The target is a UBA domain-containing protein from Pentapetalae, a large group of flowering plants, and the sequence used may be just one domain of it. The binder is a nanobody of 124 residues.

Target sequence: MSRQTSPGSSGDPIADKYITSGLNRDAVPLAVANFGDNPTKVREFADHYTRLRDMGFSSNAVGEALLMFDNDTEKALAYLLNNSS

Starting nanobody: QVKLEESGGGLVQAGGSLRLSCAASERIPNILIMAWFRQAPGAEREFVAVILWRSGKTYYADSVKGRFTISRDNAKVTVYLQMNNLKREDTAVYFCAVYLRETVGGRTVLRTYWGQGTQVTVSS

The predicted pose of the binder on its target:
Amino acid sequence: MSRQTSPGSSGDPIADKYITSGLNRDAVPLAVANFGDNPTKVREFADHYTRLRDMGFSSNAVGEALLMFDNDTEKALAYLLNNSS
Amino acid sequence: QVKLEESGGGLVQAGGSLRLSCAASERIPNILIMAWFRQAPGAEREFVAVILWRSGKTYYADSVKGRFTISRDNAKVTVYLQMNNLKREDTAVYFCAVYLRETVGGRTVLRTYWGQGTQVTVSS
Repeated sequence: MSRQTSPGSSGDPIADKYITSGLNRDAVPLAVANFGDNPTKVREFADHYTRLRDMGFSSNAVGEALLMFDNDTEKALAYLLNNSS
Repeated sequence: QVKLEESGGGLVQAGGSLRLSCAASERIPNILIMAWFRQAPGAEREFVAVILWRSGKTYYADSVKGRFTISRDNAKVTVYLQMNNLKREDTAVYFCAVYLRETVGGRTVLRTYWGQGTQVTVSS
């Protein structure tokens, strides 16, 4: 069975819009999946994601923590520091 | 083994200032961040401030922004927290944390070390 194709370069024109505007391409698909086409929430999530990534936490860990704590970076950071190995 | 020692806590009147220090017991290569957290009785440990070691970039909890300043000594593994205009809600045990990259058996491991904490009590 062939892979389902979507329009746009990433396969999601909503995500492509945010990535083209300069938001983190790893963060945007997660934000759109969780919040939909909500510019305020997508931009806020991408900012929090970038901040935690800059601290050295892995992409998967940052995404998981932010979604787990409803985009609360302070709680996500506490979680990430306690779960580092 | 990294050990962190906090100092500078104490009793202070509301509106006053304190400066906390956190020093590592030994030189630590590959530091990613150092941070301050706090925990009031019956509450979860909460974020206060963080400094990214290489860039010097800082972030603060909204509740302390504009009143607290995190800084570092570039020559030592030491971080400071200047706390101004203290409020009763700032009363807590303050913990220092370091997040770093270690090499163990040829593998990179990311680790967090926590200090034992220093008590800050803000009275009316």

Residues are numbered sequentially along each chain, not by an antibody scheme. The target's site combines the helical residues Arg51, Asp54, Met55, Glu74, Leu77, Ala78, Leu81 and Asn82 with the loop residues Gly56, Phe57, Ser84 and Ser85. All structures and changes in binding described here are computed, and none has been checked by experiment.

Each design is made from, and compared with, the working design: the best so far, initially the starting nanobody. All mutations are in the binder.

## Design 1

What happens when Leu52 in CDR2 goes to Phe and Tyr99 in CDR3 to Asn?

Result: The pair comes out far behind in the prediction. Leu52 lies against the target's Asp54 and Met55, and Tyr99 against its Gly56, Phe57, Leu81 and Ser84. The mutant has no reliable pose, so added bulk at 52 and the lost ring at 99 are both possible causes.

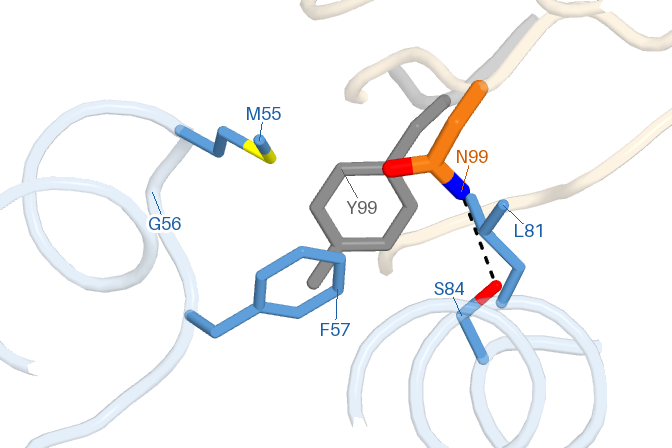
Tyr99 to Asn near the target's Phe57 and Leu81, with the old side chain gray, the new one orange and target residues blue. Only one of the repeated predictions is pictured each time, with dashes for its possible hydrogen bonds; a bond that most other predictions lack is treated as absent in the text.

## Design 2

How does Tyr59 to Thr, in CDR2, fare?

Result: A large drop in affinity is expected. The tyrosine rests on the target's Arg51 and Met55, whereas the mutant cannot be placed with confidence. Threonine is probably too short to cover those long side chains.

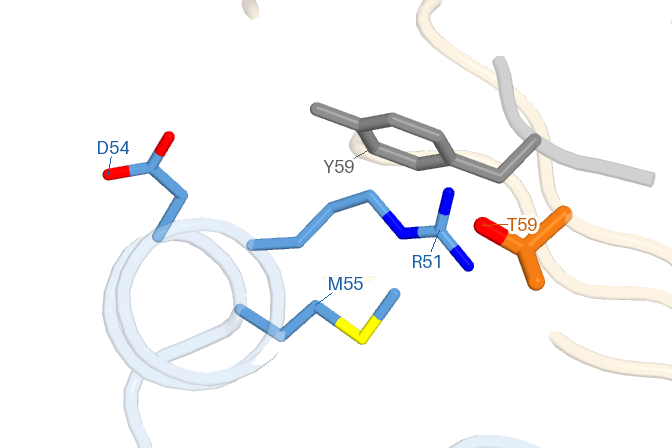
Tyr59 to Thr beside the target's Arg51, Asp54 and Met55.

## Design 3

What about Tyr59 to Trp, with Thr112 to Tyr in CDR3?

Result: This design falls far behind in the prediction. Thr112 packs against the target's Leu81 and hydrogen-bonds to that residue's backbone and to Ser84. A much longer tyrosine would be unlikely to keep that geometry, but no dependable pose emerges, and neither mutation can be singled out.

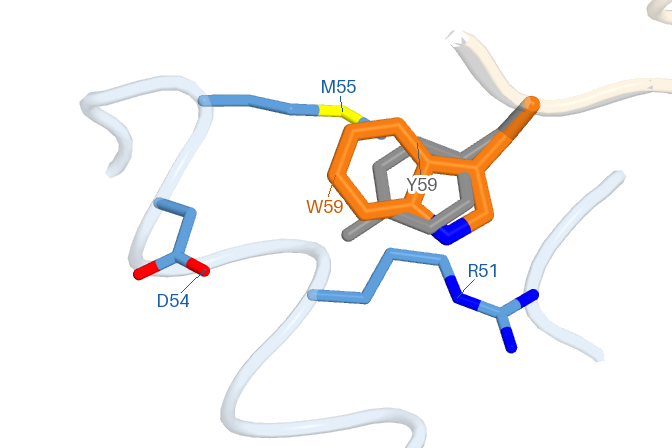
Tyr59 to Trp, overlaid on the earlier pose, with the target's Arg51, Asp54 and Met55.

## Design 4

What does Ile33 to Phe do in CDR1?

Result: It is expected to reduce affinity sharply. Ile33 nestles against the target's Met55, while the phenylalanine version finds no convincing placement. Both residues are hydrophobic, which suggests a problem of size or shape.

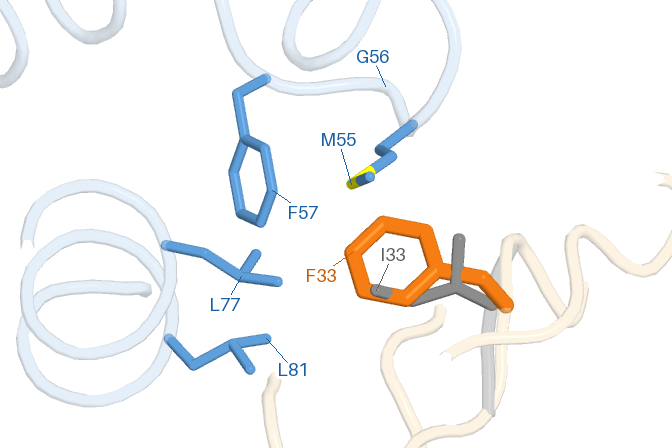
Ile33 to Phe, overlaid on the earlier pose, near the target's Met55, Phe57 and Leu81.

## Design 5

How does Ile31 to Val, in CDR1, combine with Tyr99 to Arg?

Result: The combination comes out behind in the prediction. Neither residue at 31 keeps steady contact with the target. Arg99 still meets the target's Phe57 and Leu81 and hydrogen-bonds to Ser84 and its backbone, but leaves Gly56. The binder's Val50 also reaches the target's Met55. These gains apparently fail to offset the loss of a flat ring, though Val31 may contribute.

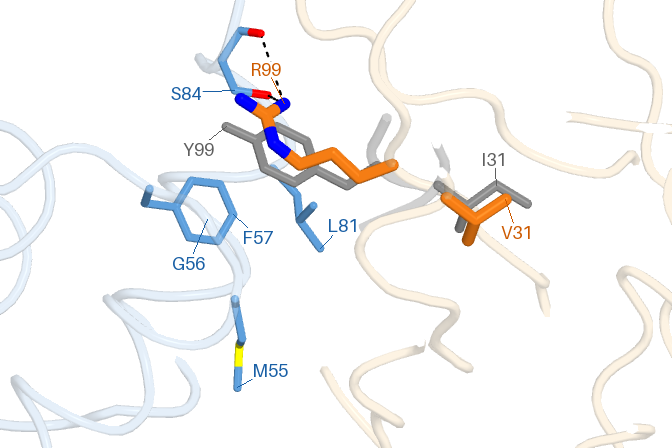
Tyr99 to Arg and Ile31 to Val, with the target's Phe57, Leu81 and Ser84.

## Design 6

What follows from Tyr99 to His?

Result: Predicted affinity is about unchanged, and the working design stays. Histidine gives up the target's Gly56 and Ser84 but keeps its Phe57 and Leu81. A smaller ring seems sufficient if it still covers that hydrophobic pair.

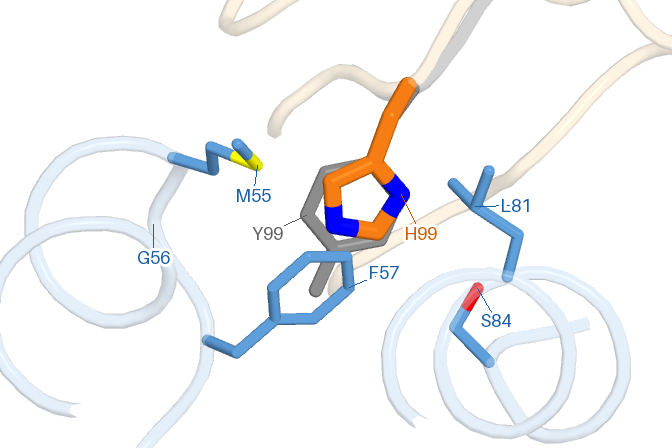
Tyr99 to His beside the target's Gly56, Phe57, Leu81 and Ser84.

## Design 7

What is the effect of Ile33 to Ala, with Leu110 to Asp in CDR3?

Result: Together they are expected to reduce affinity. Ala33 loses steady contact with the target's Met55. Leu110 only grazes the target's Gly56 and Ser84, and aspartate does likewise, also brushing Ser85.

Elsewhere, the binder's Val50 meets the target's Met55, its Lys57 forms a salt bridge with the target's Asp54, and its Arg101 hydrogen-bonds to the target's Gly56 backbone. Lost packing at 33 may outweigh these gains, but the aspartate could share the blame.

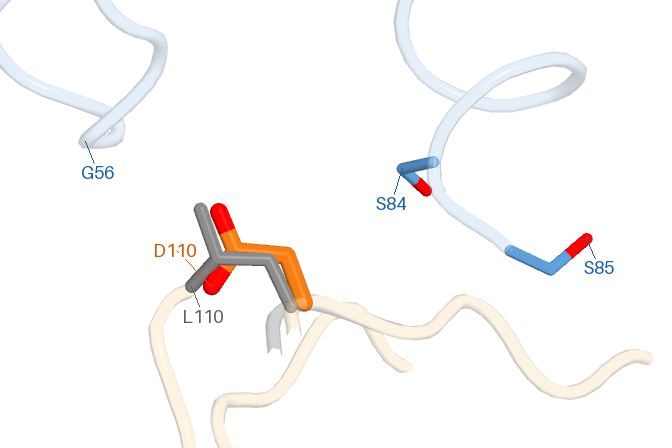
Leu110 to Asp near the target's Gly56, Ser84 and Ser85.

## Design 8

Where do Tyr99 to Ser and Leu110 to Tyr leave the binder?

Result: It ends up far behind in the prediction, without a trustworthy pose. One mutation removes the ring from the target's Phe57 and Leu81, and the other adds a ring where leucine hardly reaches the target. Their effects cannot be separated here.

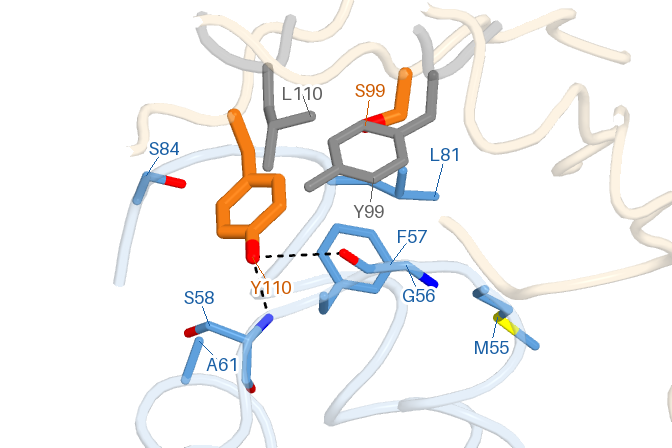
Leu110 to Tyr and Tyr99 to Ser, with the target's Gly56, Phe57, Leu81 and Ser84.

## Design 9

How do Tyr99 to Phe and Thr112 to Val perform together?

Result: Much lower affinity is expected, and the binding arrangement becomes uncertain. Each mutation roughly preserves shape but removes a hydroxyl. Valine cannot make threonine's side-chain hydrogen bonds near the target's Leu81 and Ser84, a plausible cause, although Phe99 is not cleared.

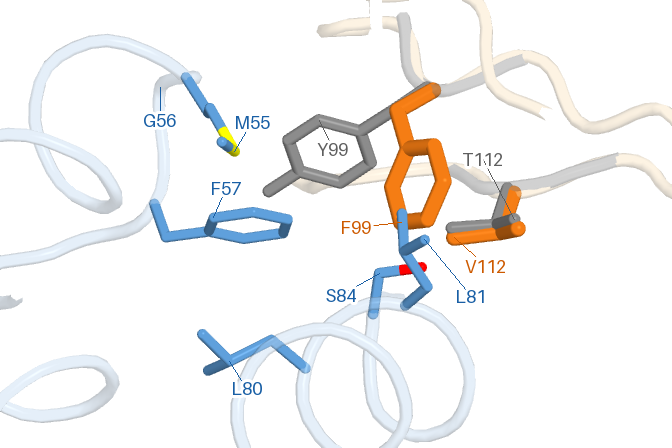
Tyr99 to Phe and Thr112 to Val, overlaid on the earlier pose, near the target's Phe57, Leu81 and Ser84.

## Design 10

What if Ile33 to Phe is paired with Thr112 to Asp?

Result: The prediction puts this design far behind, with no settled pose. Aspartate ordinarily cannot donate a side-chain hydrogen bond, so it may be a poor partner for the target's Leu81 backbone. However, Phe33 alone gives a large setback in design 4, so little is learned about Asp112.

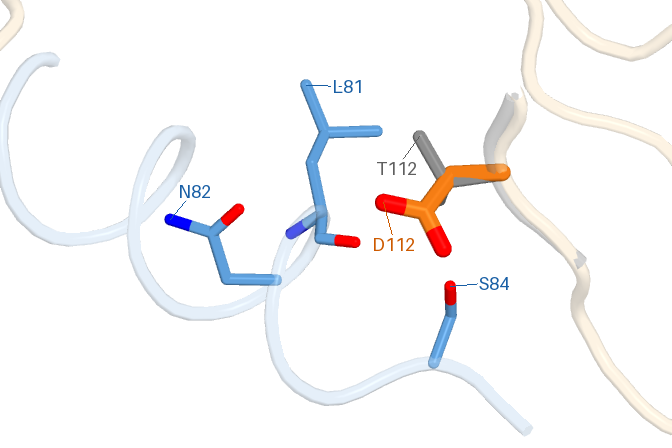
Thr112 to Asp, overlaid on the earlier pose, beside the target's Leu81, Asn82 and Ser84.

## Design 11

What comes of Tyr59 to Phe with Tyr99 to Arg?

Result: The pair is expected to reduce affinity greatly. It alters both the ring on the target's Arg51 and Met55 and the ring on its Phe57 and Leu81. No credible pose is available to show which change matters more.

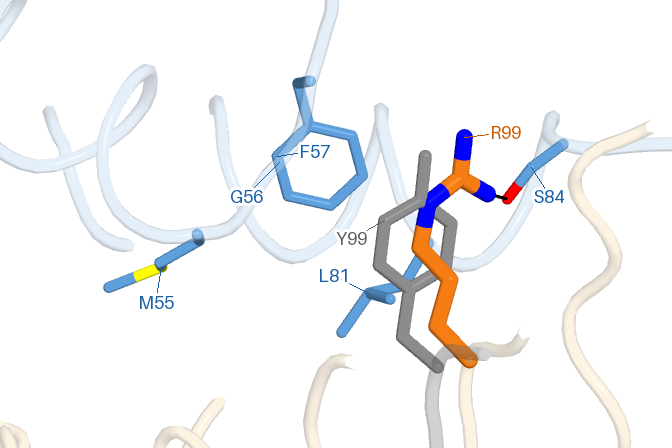
Tyr99 to Arg near the target's Gly56, Phe57, Leu81 and Ser84.

## Design 12

How does Ile33 to Asn compare?

Result: It comes out behind in the prediction. Asparagine trades packing against the target's Met55 for a hydrogen bond to that residue's backbone, and the binder's Val50 picks up contact with the methionine. With the Phe and Ala variants, this suggests that position 33 suits a medium-sized hydrophobic side chain.

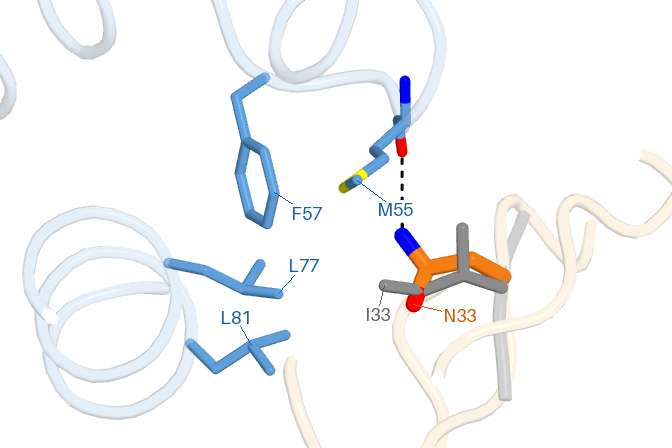
Ile33 to Asn beside the target's Met55, Phe57 and Leu81.

## Design 13

What does Tyr99 to Arg do by itself?

Result: Affinity is expected to fall. Arginine keeps only the target's Phe57, losing Gly56, Leu81 and Ser84, and the hydrogen bonds of design 5 do not recur. A flexible, charged chain seems a poor substitute for a ring on this hydrophobic patch.

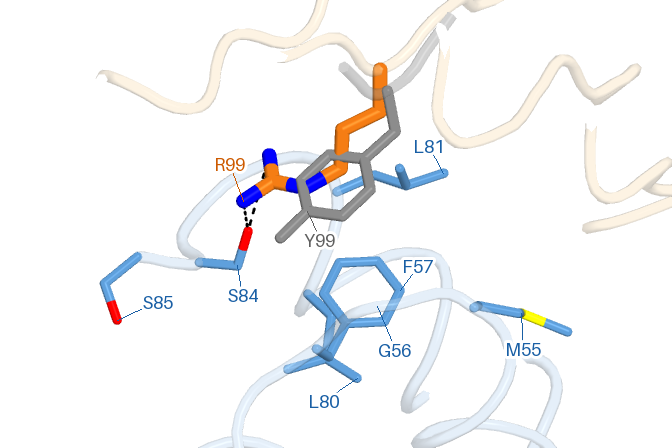
Tyr99 to Arg among the target's Gly56, Phe57, Leu81 and Ser84.

## Design 14

What happens with Leu52 to Val and Tyr59 to Trp?

Result: The pair comes out ahead in the prediction and becomes the working design. Val52 only skims the target's Asp54 and Met55, where leucine packed, while Trp59 retains tyrosine's hold on the target's Arg51 and Met55. The binder's Lys57 gains a salt bridge to the target's Asp54.

The smaller valine may leave room for the broader ring or the salt bridge, but neither mutation can take the credit alone. Trp59 is evidently acceptable in this setting, which casts suspicion on Tyr112 in design 3.

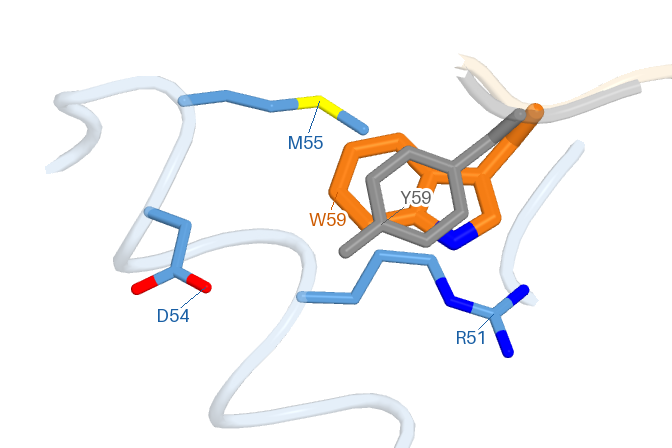
Tyr59 to Trp beside the target's Arg51, Asp54 and Met55.

## Design 15

With Val52 and Trp59 in place, how does Leu110 to Ile fare?

Result: It lands far behind in the prediction and cannot be reliably positioned. Leu110 makes only glancing contact with the target's Gly56, Ser84 and Ser85, so the contacts do not explain so large an effect.

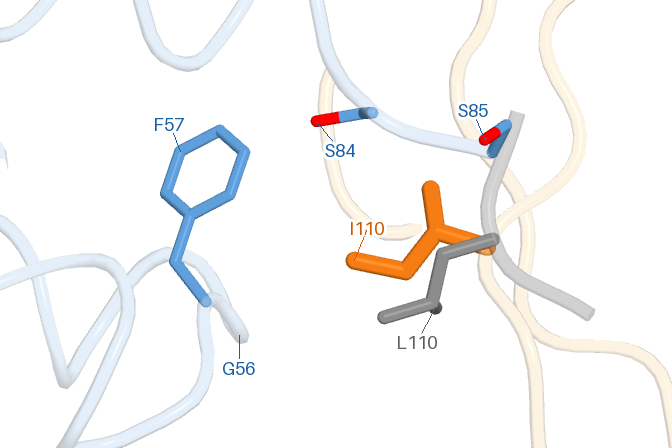
Leu110 to Ile near the target's Gly56, Ser84 and Ser85.

## Design 16

What does Tyr99 to His do in this background?

Result: It comes out about level in the prediction and is not kept. Tyrosine here touches the target's Phe57, Leu81 and Ser84, and histidine retains the first two. As in design 6, the packing against Ser84 looks dispensable.

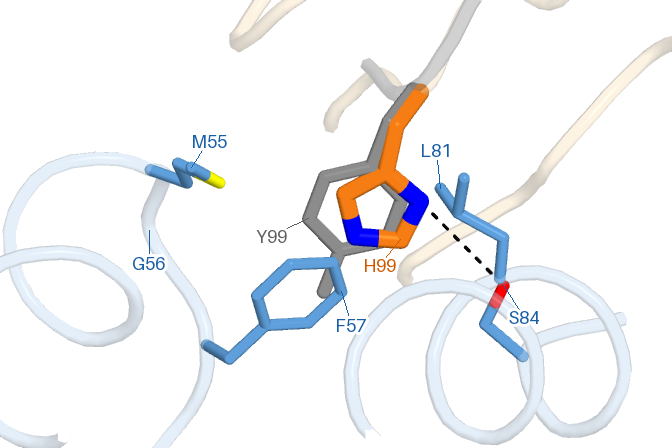
Tyr99 to His with the target's Phe57, Leu81 and Ser84.

## Design 17

What is the effect of Leu110 to Lys?

Result: The mutation is expected to enhance affinity and joins the working design. Where leucine merely brushes the target's loops, lysine hydrogen-bonds to the backbone of the target's Gly56. Its long reach and terminal amine probably suit a backbone carbonyl, a pairing that Asp, Tyr and Ile would not reproduce in the same way.

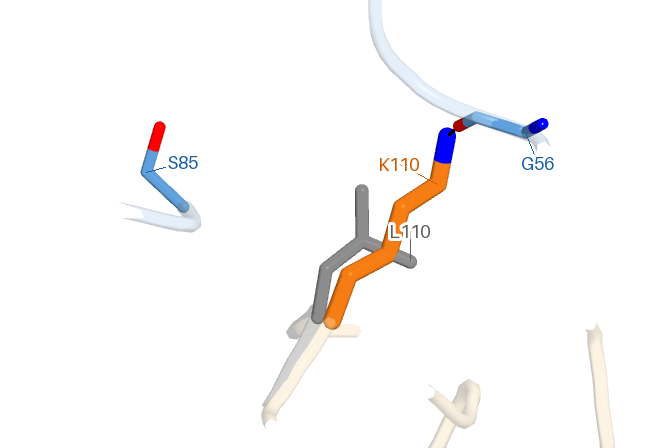
Leu110 to Lys beside the target's Gly56 and Ser85.

## Design 18

How does Tyr99 to Ser fare with Lys110 present?

Result: It comes out behind in the prediction, and tyrosine stays. Serine loses the target's Phe57 and Ser84 and scarcely reaches its Leu81. The binder's Lys110 now leans on the target's Phe57, but its Thr112 loses the hydrogen bond to Ser84. The ring may therefore both cover the patch and steady neighbouring contacts.

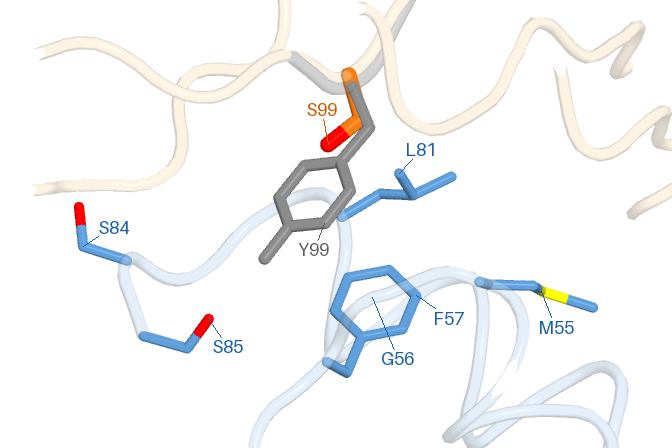
Tyr99 to Ser near the target's Phe57, Leu81 and Ser84.

## The overall best

Design 17 is the best, carrying Leu52 to Val, Tyr59 to Trp and Leu110 to Lys. It comes out far ahead of the starting nanobody in the prediction, with moderate confidence in the modelled interface.

Final sequence: QVKLEESGGGLVQAGGSLRLSCAASERIPNILIMAWFRQAPGAEREFVAVIVWRSGKTWYADSVKGRFTISRDNAKVTVYLQMNNLKREDTAVYFCAVYLRETVGGRTVKRTYWGQGTQVTVSS

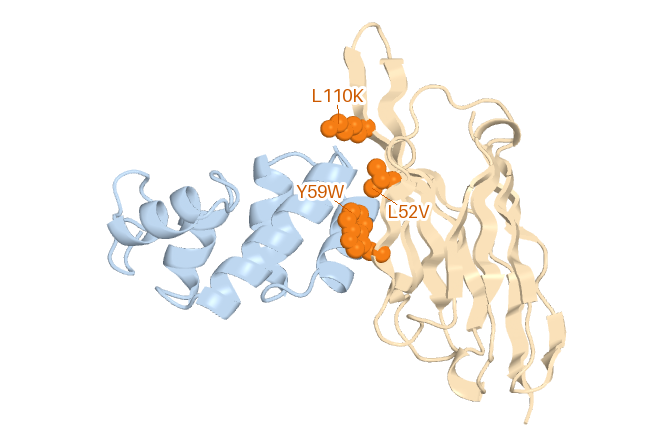
The final complex, with the target pale blue, the binder pale orange and side chains that differ from the start as orange spheres.

## What the target wants

The predictions favor a hydrophobic core around the target's Met55, Phe57 and Leu81. The binder's Ile33, Val50 and Trp59 gather around the methionine, with a medium-sized hydrophobic residue preferred at 33 and a large ring at 59, best as Trp alongside Val52. Position 99 favors Tyr or His over the phenylalanine and leucine. The framework's Phe37 covers the target's Ala78 and Leu81, and its Phe47 covers Glu74 and Leu77, though neither is varied here.

Around this core, the best model has well-placed polar groups: the binder's Lys57 pairs with the target's Asp54, Lys110 with the Gly56 backbone, and Thr112 with the Leu81 backbone and Ser84. Keeping Thr112 looks prudent, since every design that replaces it falls far behind, though always with a second mutation present.

The predictions disfavor Phe or Asn at 33, Thr at 59, Arg or Ser at 99, and Ile at 110. They favor new hydrogen bonds that add to the hydrophobic packing over those gained at its expense.